User: The target is an Actinomycetes (2Fe-2S) ferredoxin domain-containing protein.

Target sequence: MTPVPIRYGARPCSLVVCRGCCCGDARKNPGTDHAGQLARLREAAAASGGRLAVRTSDCLGPCAQANIVVVQPSTEGRRRGGRAAWVAFTLDDEALDDILAWTAAGGPGIAPPPATLALQMIDPPKN

Starting minibinder: SSEEELKKLFEKMKRLVEEFFKAKSKDEKFKIIKELRKLKKKFKEKLAHNPKFGAYEELFEILL

A model of the two together, with the target as the first chain:
């Protein structure tokens, strides 16, 4: 019996959650539970069995579009042509619902984004 | 009828998408997205109870 093959350098679908500048800032967006949103995403990653990774980054994009979450394809998603998706206005739980559903379906390159999430997708800065 | 209710929801979502692109501020766009998310949920619930109207799911995906 051979072990199940593991691809070298395989990465899961991942979320880069902007925290810094205007993202996660209660002065700019006081109606959002910013810490709760991040905790929810981290809990989902922990429960995923390694299929979802979450990290933070500072200053990912324009303040007018906070909060930003970047949805990165898995290694397989990128191989199939998936690209990072920059999601703006992640200020409510239903946006998080859509993000988590997309990653559970395989993420960029493997599944299309939920339609309402697609309206919140922006071009990366300087593109 | 259930089809008429789906048509009304679809038309309302269409108007909101048009208003989304006309809106000038983040706050207006966000309010419109929140309403669209509520209507999307309601639309999918009605489709789940009426699977013979599955063609509306395709139209919905084109719209949004």
């Amino acid at each position: 019996m051979t072990p199940v093959p593991i691809r070298y350098g395989a990465r899961p679908c991942s979320l880069v959650v902007c925290r810094g500048c205007c993202c996660g800032d209660a002065r700019k967006n006081p109606g959002t539970d910013h810490a709760g949103q991040l905790a929810r995403l981290r809990e989902a990653a922990a429960a995923s069995g390694g299929r979802l990774a979450v990290r933070t980054s500072d200053c990912l994009g324009p303040c007018a579009q906070a909060n930003i979450v970047v949805v990165q394809p898995s290694t397989e998603g990128r191989r199939r042509g998936g690209r990072a998706a920059w999601v703006a206005f992640t200020l409510d739980d239903e946006a998080l619902d859509d993000i988590l559903a997309w990653t559970a379906a395989g993420g960029p390159g493997i599944a299309p984004p939920p339609a309402t999430l697609a309206l919140q997708m922006i071009d990366p800065p300087k593109n | 009828s259930s089809e008429e209710e789906l048509k009304k929801l679809f038309e309302k979502m269409k108007r909101l998408v048009e208003e989304f692109f006309k809106a000038k501020s983040k706050d207006e766009k966000f309010k419109i997205i929140k309403e669209l998310r509520k209507l999307k949920k309601k639309f999918k619930e009605k489709l789940a109870h009426n699977p013979k109207f599955g063609a509306y799911e395709e139209l919905f995906e084109i719209l949004l």

All structures and effects on binding here are computed predictions, not measurements.

What does F21W+F30M do to the binder in the first trial?

Advisor: F21 sits in helix 1 and F30 in helix 2, with unknown contacts because the starting binder cannot be placed reliably. The variant scores about level with it and also lacks a clear pose. The start remains the working design.

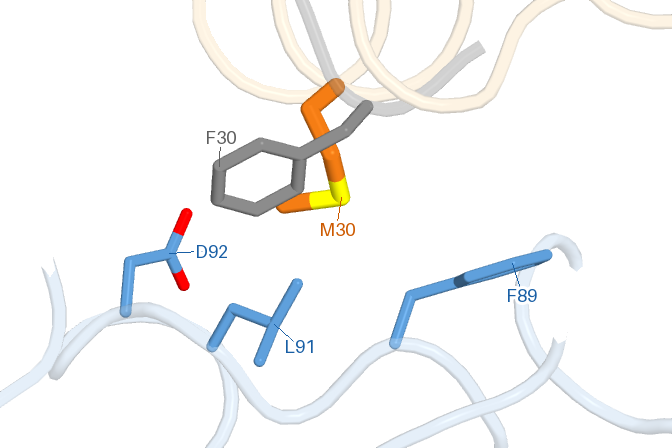
F30M with target F89, L91 and D92, showing the old side chain in gray, the new one in orange and target residues in blue. The close-ups each come from a single predicted structure, whose polar contacts are dashed; some don't hold up in repeat predictions, and the text doesn't count them.

User: What about R37F?

Advisor: R37, in helix 2, has no assignable partners. Replacing its positive charge with an aromatic ring is expected to hurt, so arginine stays. Neither pose is dependable enough to show why.

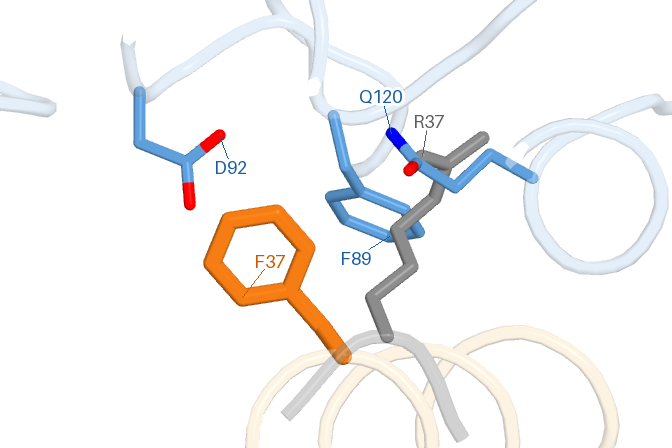
R37F with target F89, D92 and Q120, the old binder laid onto the new pose.

User: And F30Y?

Advisor: This adds a hydroxyl to F30, whose contacts are undefined. The ranking hardly moves, placement remains uncertain, and the substitution is dropped.

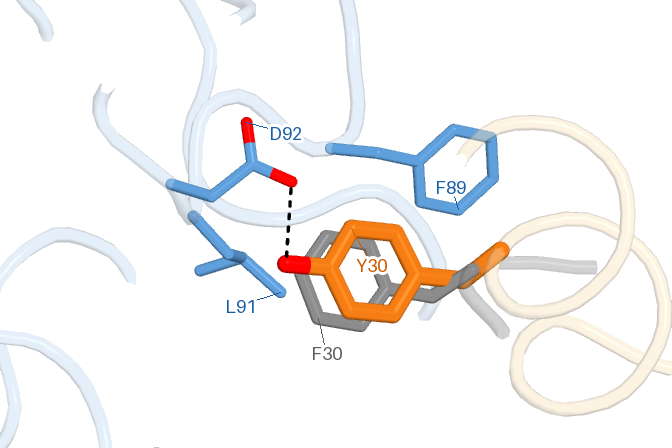
F30Y with target F89, L91 and D92.

User: How does F30M+K34R+I62A+L64F fare?

Advisor: F30 and K34 lie in helix 2, I62 in helix 3 and L64 at the tail, all without reliable contacts. The combination is predicted to stabilize the complex and becomes the working design.

A defined pose emerges. M30 rests against target F89 and L91, R34 forms a salt bridge with target D92, and F64 covers target A115, T116 and L119. A62 makes no lasting contact. Nonpolar packing and a charge pair plausibly settle the binder, though no single substitution can take credit.

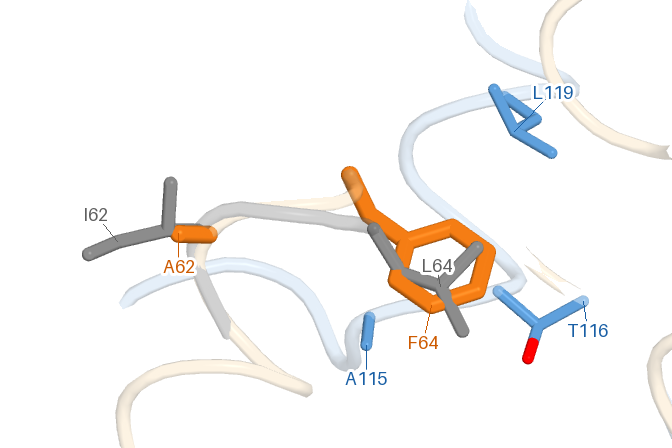
L64F+I62A with target A115, T116 and L119.

User: What happens with M30K?

Advisor: M30 lies against target F89 and L91. Lysine scores above it and is carried forward.

K30 keeps both contacts and adds a hydrogen bond to target N29, suggesting that its carbon chain supplies packing while its amine reaches a polar partner. Other contacts shift too: binder I33 gains target L119 as binder V17 loses it, and binder R34 reaches target L91.

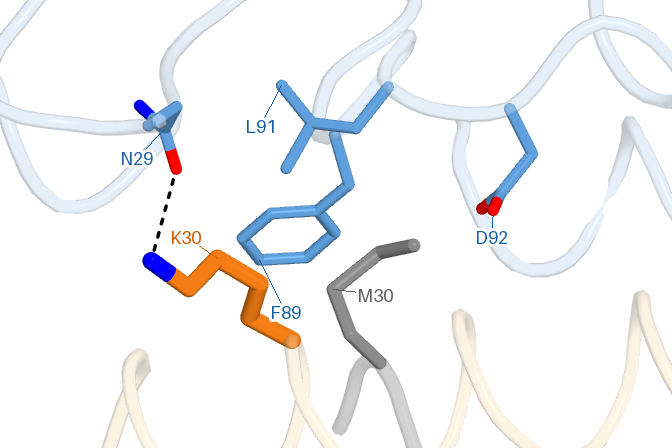
M30K with target N29, F89, L91 and D92.

User: What about R34V+R37K+F60P?

Advisor: R34 touches target L91 and pairs with D92. R37 lies along target D92, E94, A95 and T116, forms salt bridges with E94 and D98, and hydrogen bonds to Q120. Binder F60, in helix 3, grazes target T116.

The variant ranks far lower and is set aside. It has no reliable pose. Valine cannot form a salt bridge, lysine offers fewer hydrogen bonds than arginine, and proline disrupts helices, so any of them could contribute.

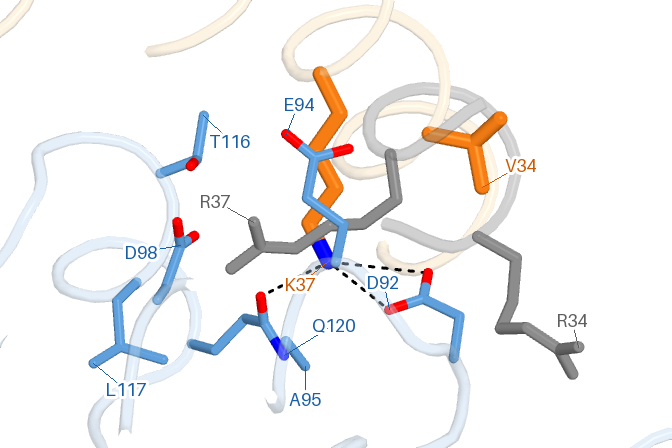
R37K+R34V with target D92, E94, D98 and Q120.

User: And I33Y+R34Y+R37L+F60W?

Advisor: I33, in helix 2, nestles among target F89, L119 and Q120. The binder's R34 and R37 engage the acidic patch, and F60 brushes target T116.

By the model, this variant is far less likely to bind, so the working design stands. Placement becomes uncertain, perhaps because both charges disappear while larger rings crowd the interface.

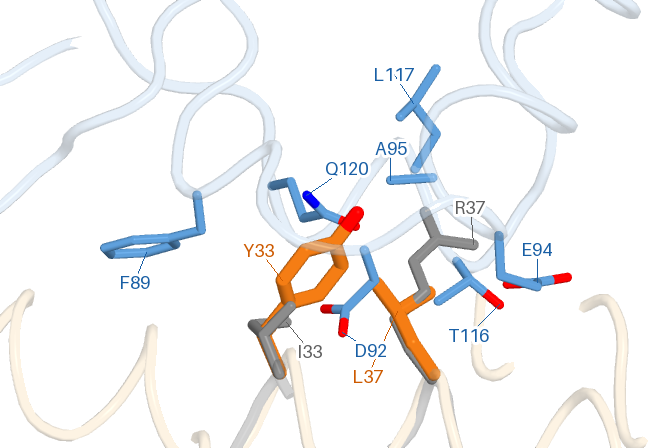
R37L+I33Y with target F89, D92, E94 and Q120, the variant laid onto the earlier pose.

User: What does I33Q+R37D do?

Advisor: I33 meets target F89, L119 and Q120, while R37 pairs with target E94 and D98. The change is predicted to destabilize the complex greatly and is discarded. No dependable pose remains. Aspartate probably repels the target's acids, and glutamine may suit the nonpolar surface poorly.

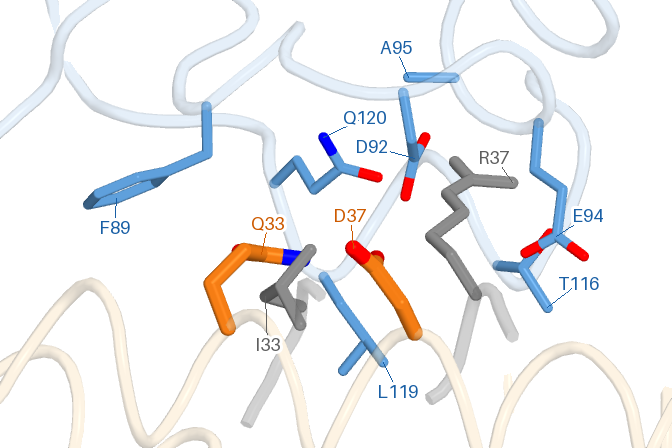
R37D+I33Q with target F89, D92, E94, L119 and Q120.

User: How about K12R+K26D+F60L?

Advisor: K12, in helix 1, has no steady partner. K26, in the loop before helix 2, touches target A64 and Q65, and F60 skims target T116. This trial ranks higher, giving a new working design.

D26 keeps those contacts, reaches target F89 and hydrogen bonds to target Q65. R12 and L60 make no persistent contact, and binder K41 takes over the salt bridge to target E94 from binder R37 and K40. The loop's fit may explain the gain, but D26 is not tested alone.

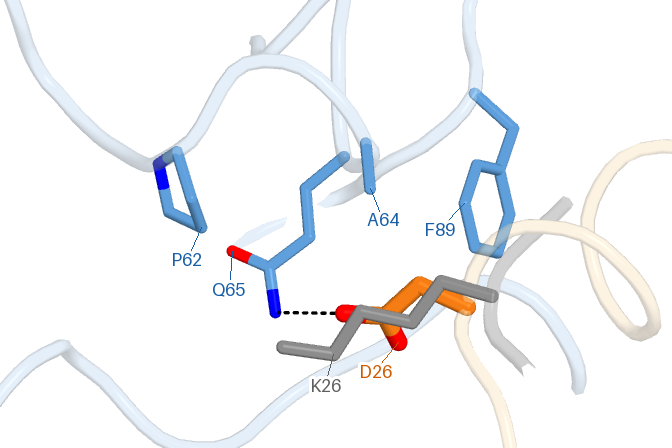
K26D with target P62, A64, Q65 and F89.

User: And D26E+L36N?

Advisor: D26 contacts target A64, Q65 and F89, while L36, in helix 2, just reaches target L119. The pair scores below the working design and is not kept.

E26 retains the hydrogen bond to target Q65 but loses F89, and binder N36 has no steady contact. The longer acid may fit less snugly, or asparagine may weaken the helix.

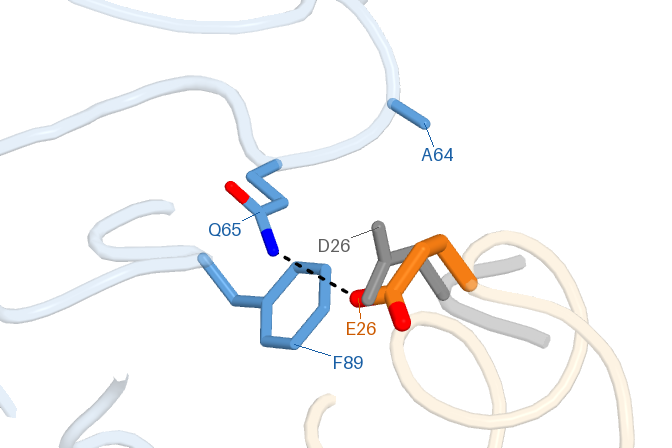
D26E with target A64, Q65 and F89.

User: What about F64K?

Advisor: F64 covers target A115, T116 and L119. Lysine is expected to hurt, so phenylalanine stays. K64 only grazes target A115, suggesting that a flexible, charged side chain covers this largely nonpolar patch less well than a ring.

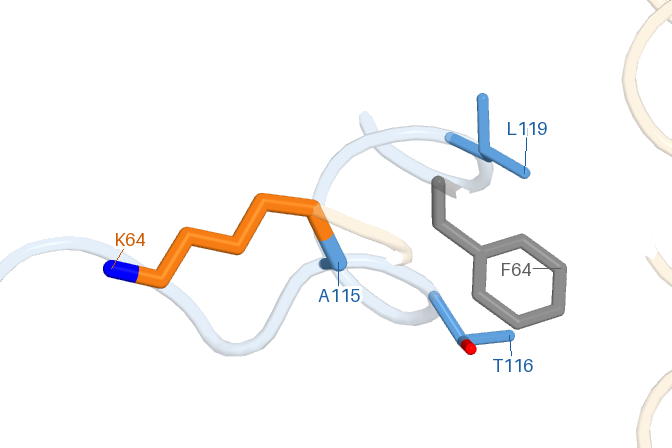
F64K with target A115, T116 and L119.

User: What does R37L do alone?

Advisor: Here R37 touches target D92, E94, A95 and T116, pairs with D98 and hydrogen bonds to Q120. Leucine ranks lower and is dropped.

L37 touches only target E94 and A95. Although binder K40 picks up target D98 and T116, that apparently cannot replace arginine's reach and polar bonds.

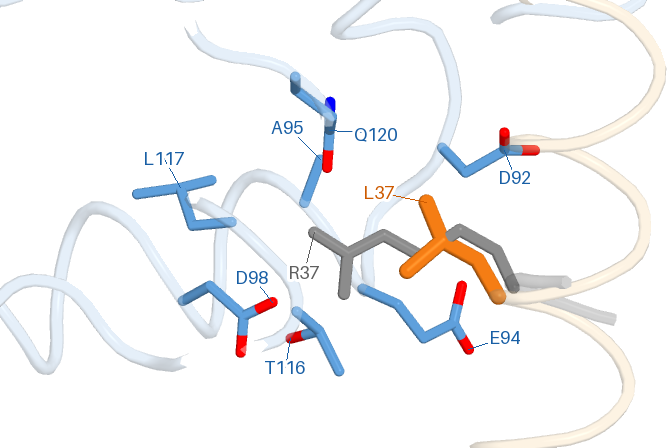
R37L with target D92, E94, A95, D98, T116 and Q120.

User: How does K46I+L63H fare?

Advisor: Neither K46 in helix 2 nor L63 in helix 3 consistently touches the target. The model makes this variant more likely to bind, and it becomes the working design.

I46 has no steady partner, and H63 only brushes target A115. Binder F64 trades its packing against target A115 and T116 for backbone hydrogen bonds with T116, which binder L36 now touches too. The gain may come indirectly from a rearranged tail, as the new side chains' own contacts explain little.

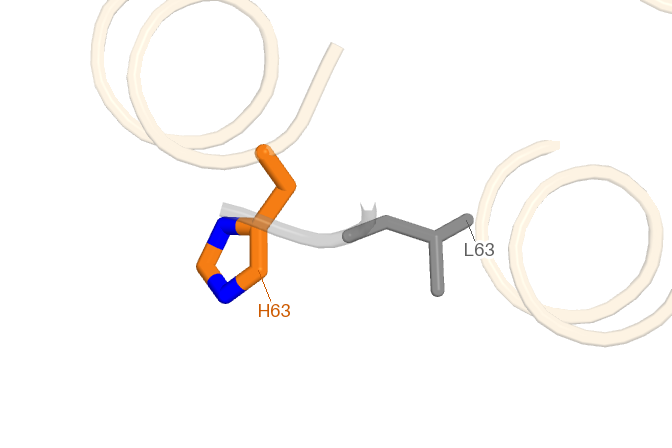
L63H, with no target residue close enough to draw.

User: And D26N+K30W+R37I?

Advisor: D26 meets target A64, Q65 and F89, K30 lies on target F89 and L91, and R37 bonds with target E94, D98 and Q120. The variant scores far below the working design and is set aside.

N26 barely reaches target Q65 and F89, W30 keeps lysine's partners, and I37 touches target D92 and E94 without polar bonds. Losing arginine probably contributes, as with R37L, but the other substitutions may share the cost.

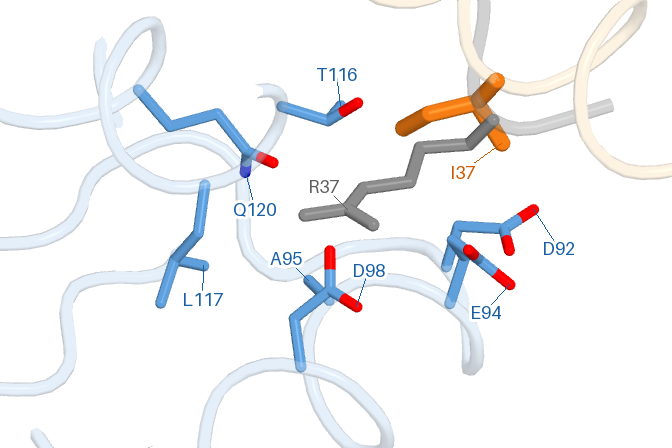
R37I with target D92, E94, D98 and Q120.

User: What about F21H+K30R+I33K+R37Q?

Advisor: F21 touches target L119, K30 target F89 and L91, and I33 target F89, L119 and Q120. Binder R37 holds the acidic patch.

Together these substitutions are expected to hurt badly, and none is kept. The binder cannot be placed reliably, plausibly because polar groups replace hydrophobic contacts while position 37 loses its charge.

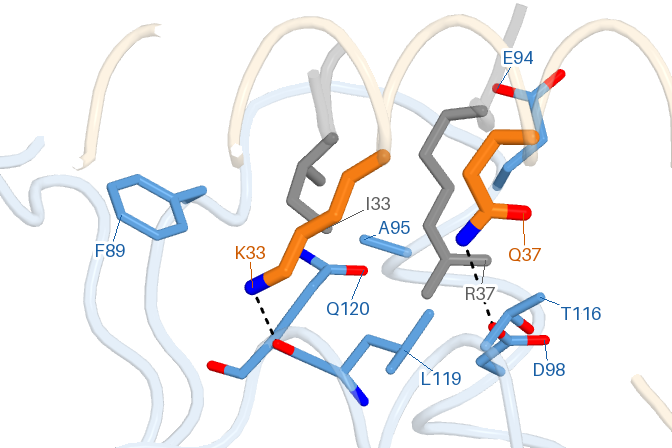
R37Q+I33K with target F89, E94, D98, L119 and Q120.

User: And A55G+E61D?

Advisor: Both sit in helix 3 without steady target contacts. The ranking is essentially unchanged, so the working design stays. G55 and D61 also lack partners, which likely explains the indifference.

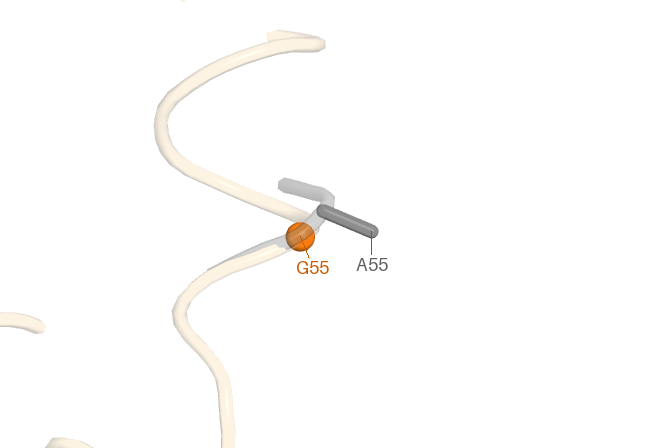
A55G, with no target residue close enough to draw.

User: Which design is best overall, and what does this target want?

Advisor: The best carries K12R+K26D+F30K+K34R+K46I+F60L+I62A+L63H+L64F. It ranks far higher than the start and has a confidently predicted interface.

Its sequence: SSEEELKKLFERMKRLVEEFFKAKSDDEKKKIIRELRKLKKKFKEILAHNPKFGAYEELLEAHF

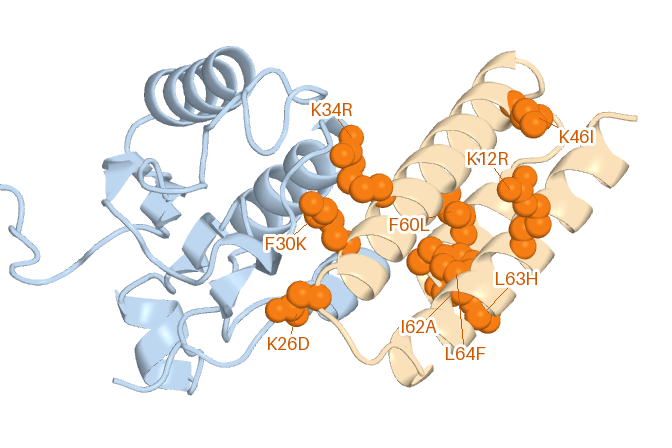
The whole complex, with the target pale blue, the binder pale orange and side chains that differ from the start as orange spheres.

The predictions favor a binder whose helix 2 combines positive charge with nonpolar packing. Arginines at 34 and 37, supported by binder K40 and K44, meet target D92, E94, D97 and D98. Hydrophobic binder residues V17, F20, F21 and I33 gather around target L119, though none is tested alone. At binder position 30, lysine is preferred to methionine against target F89 and L91.

At the binder's edges, the predictions favor phenylalanine over lysine at 64 and, more tentatively, a short aspartate at 26. They disfavor replacing R37, which lowers the ranking in every trial that does so. Polar residues at 21 or 33, loss of charge at 34 and proline in helix 3 also look risky, although that evidence comes only from combinations that remove R37 too.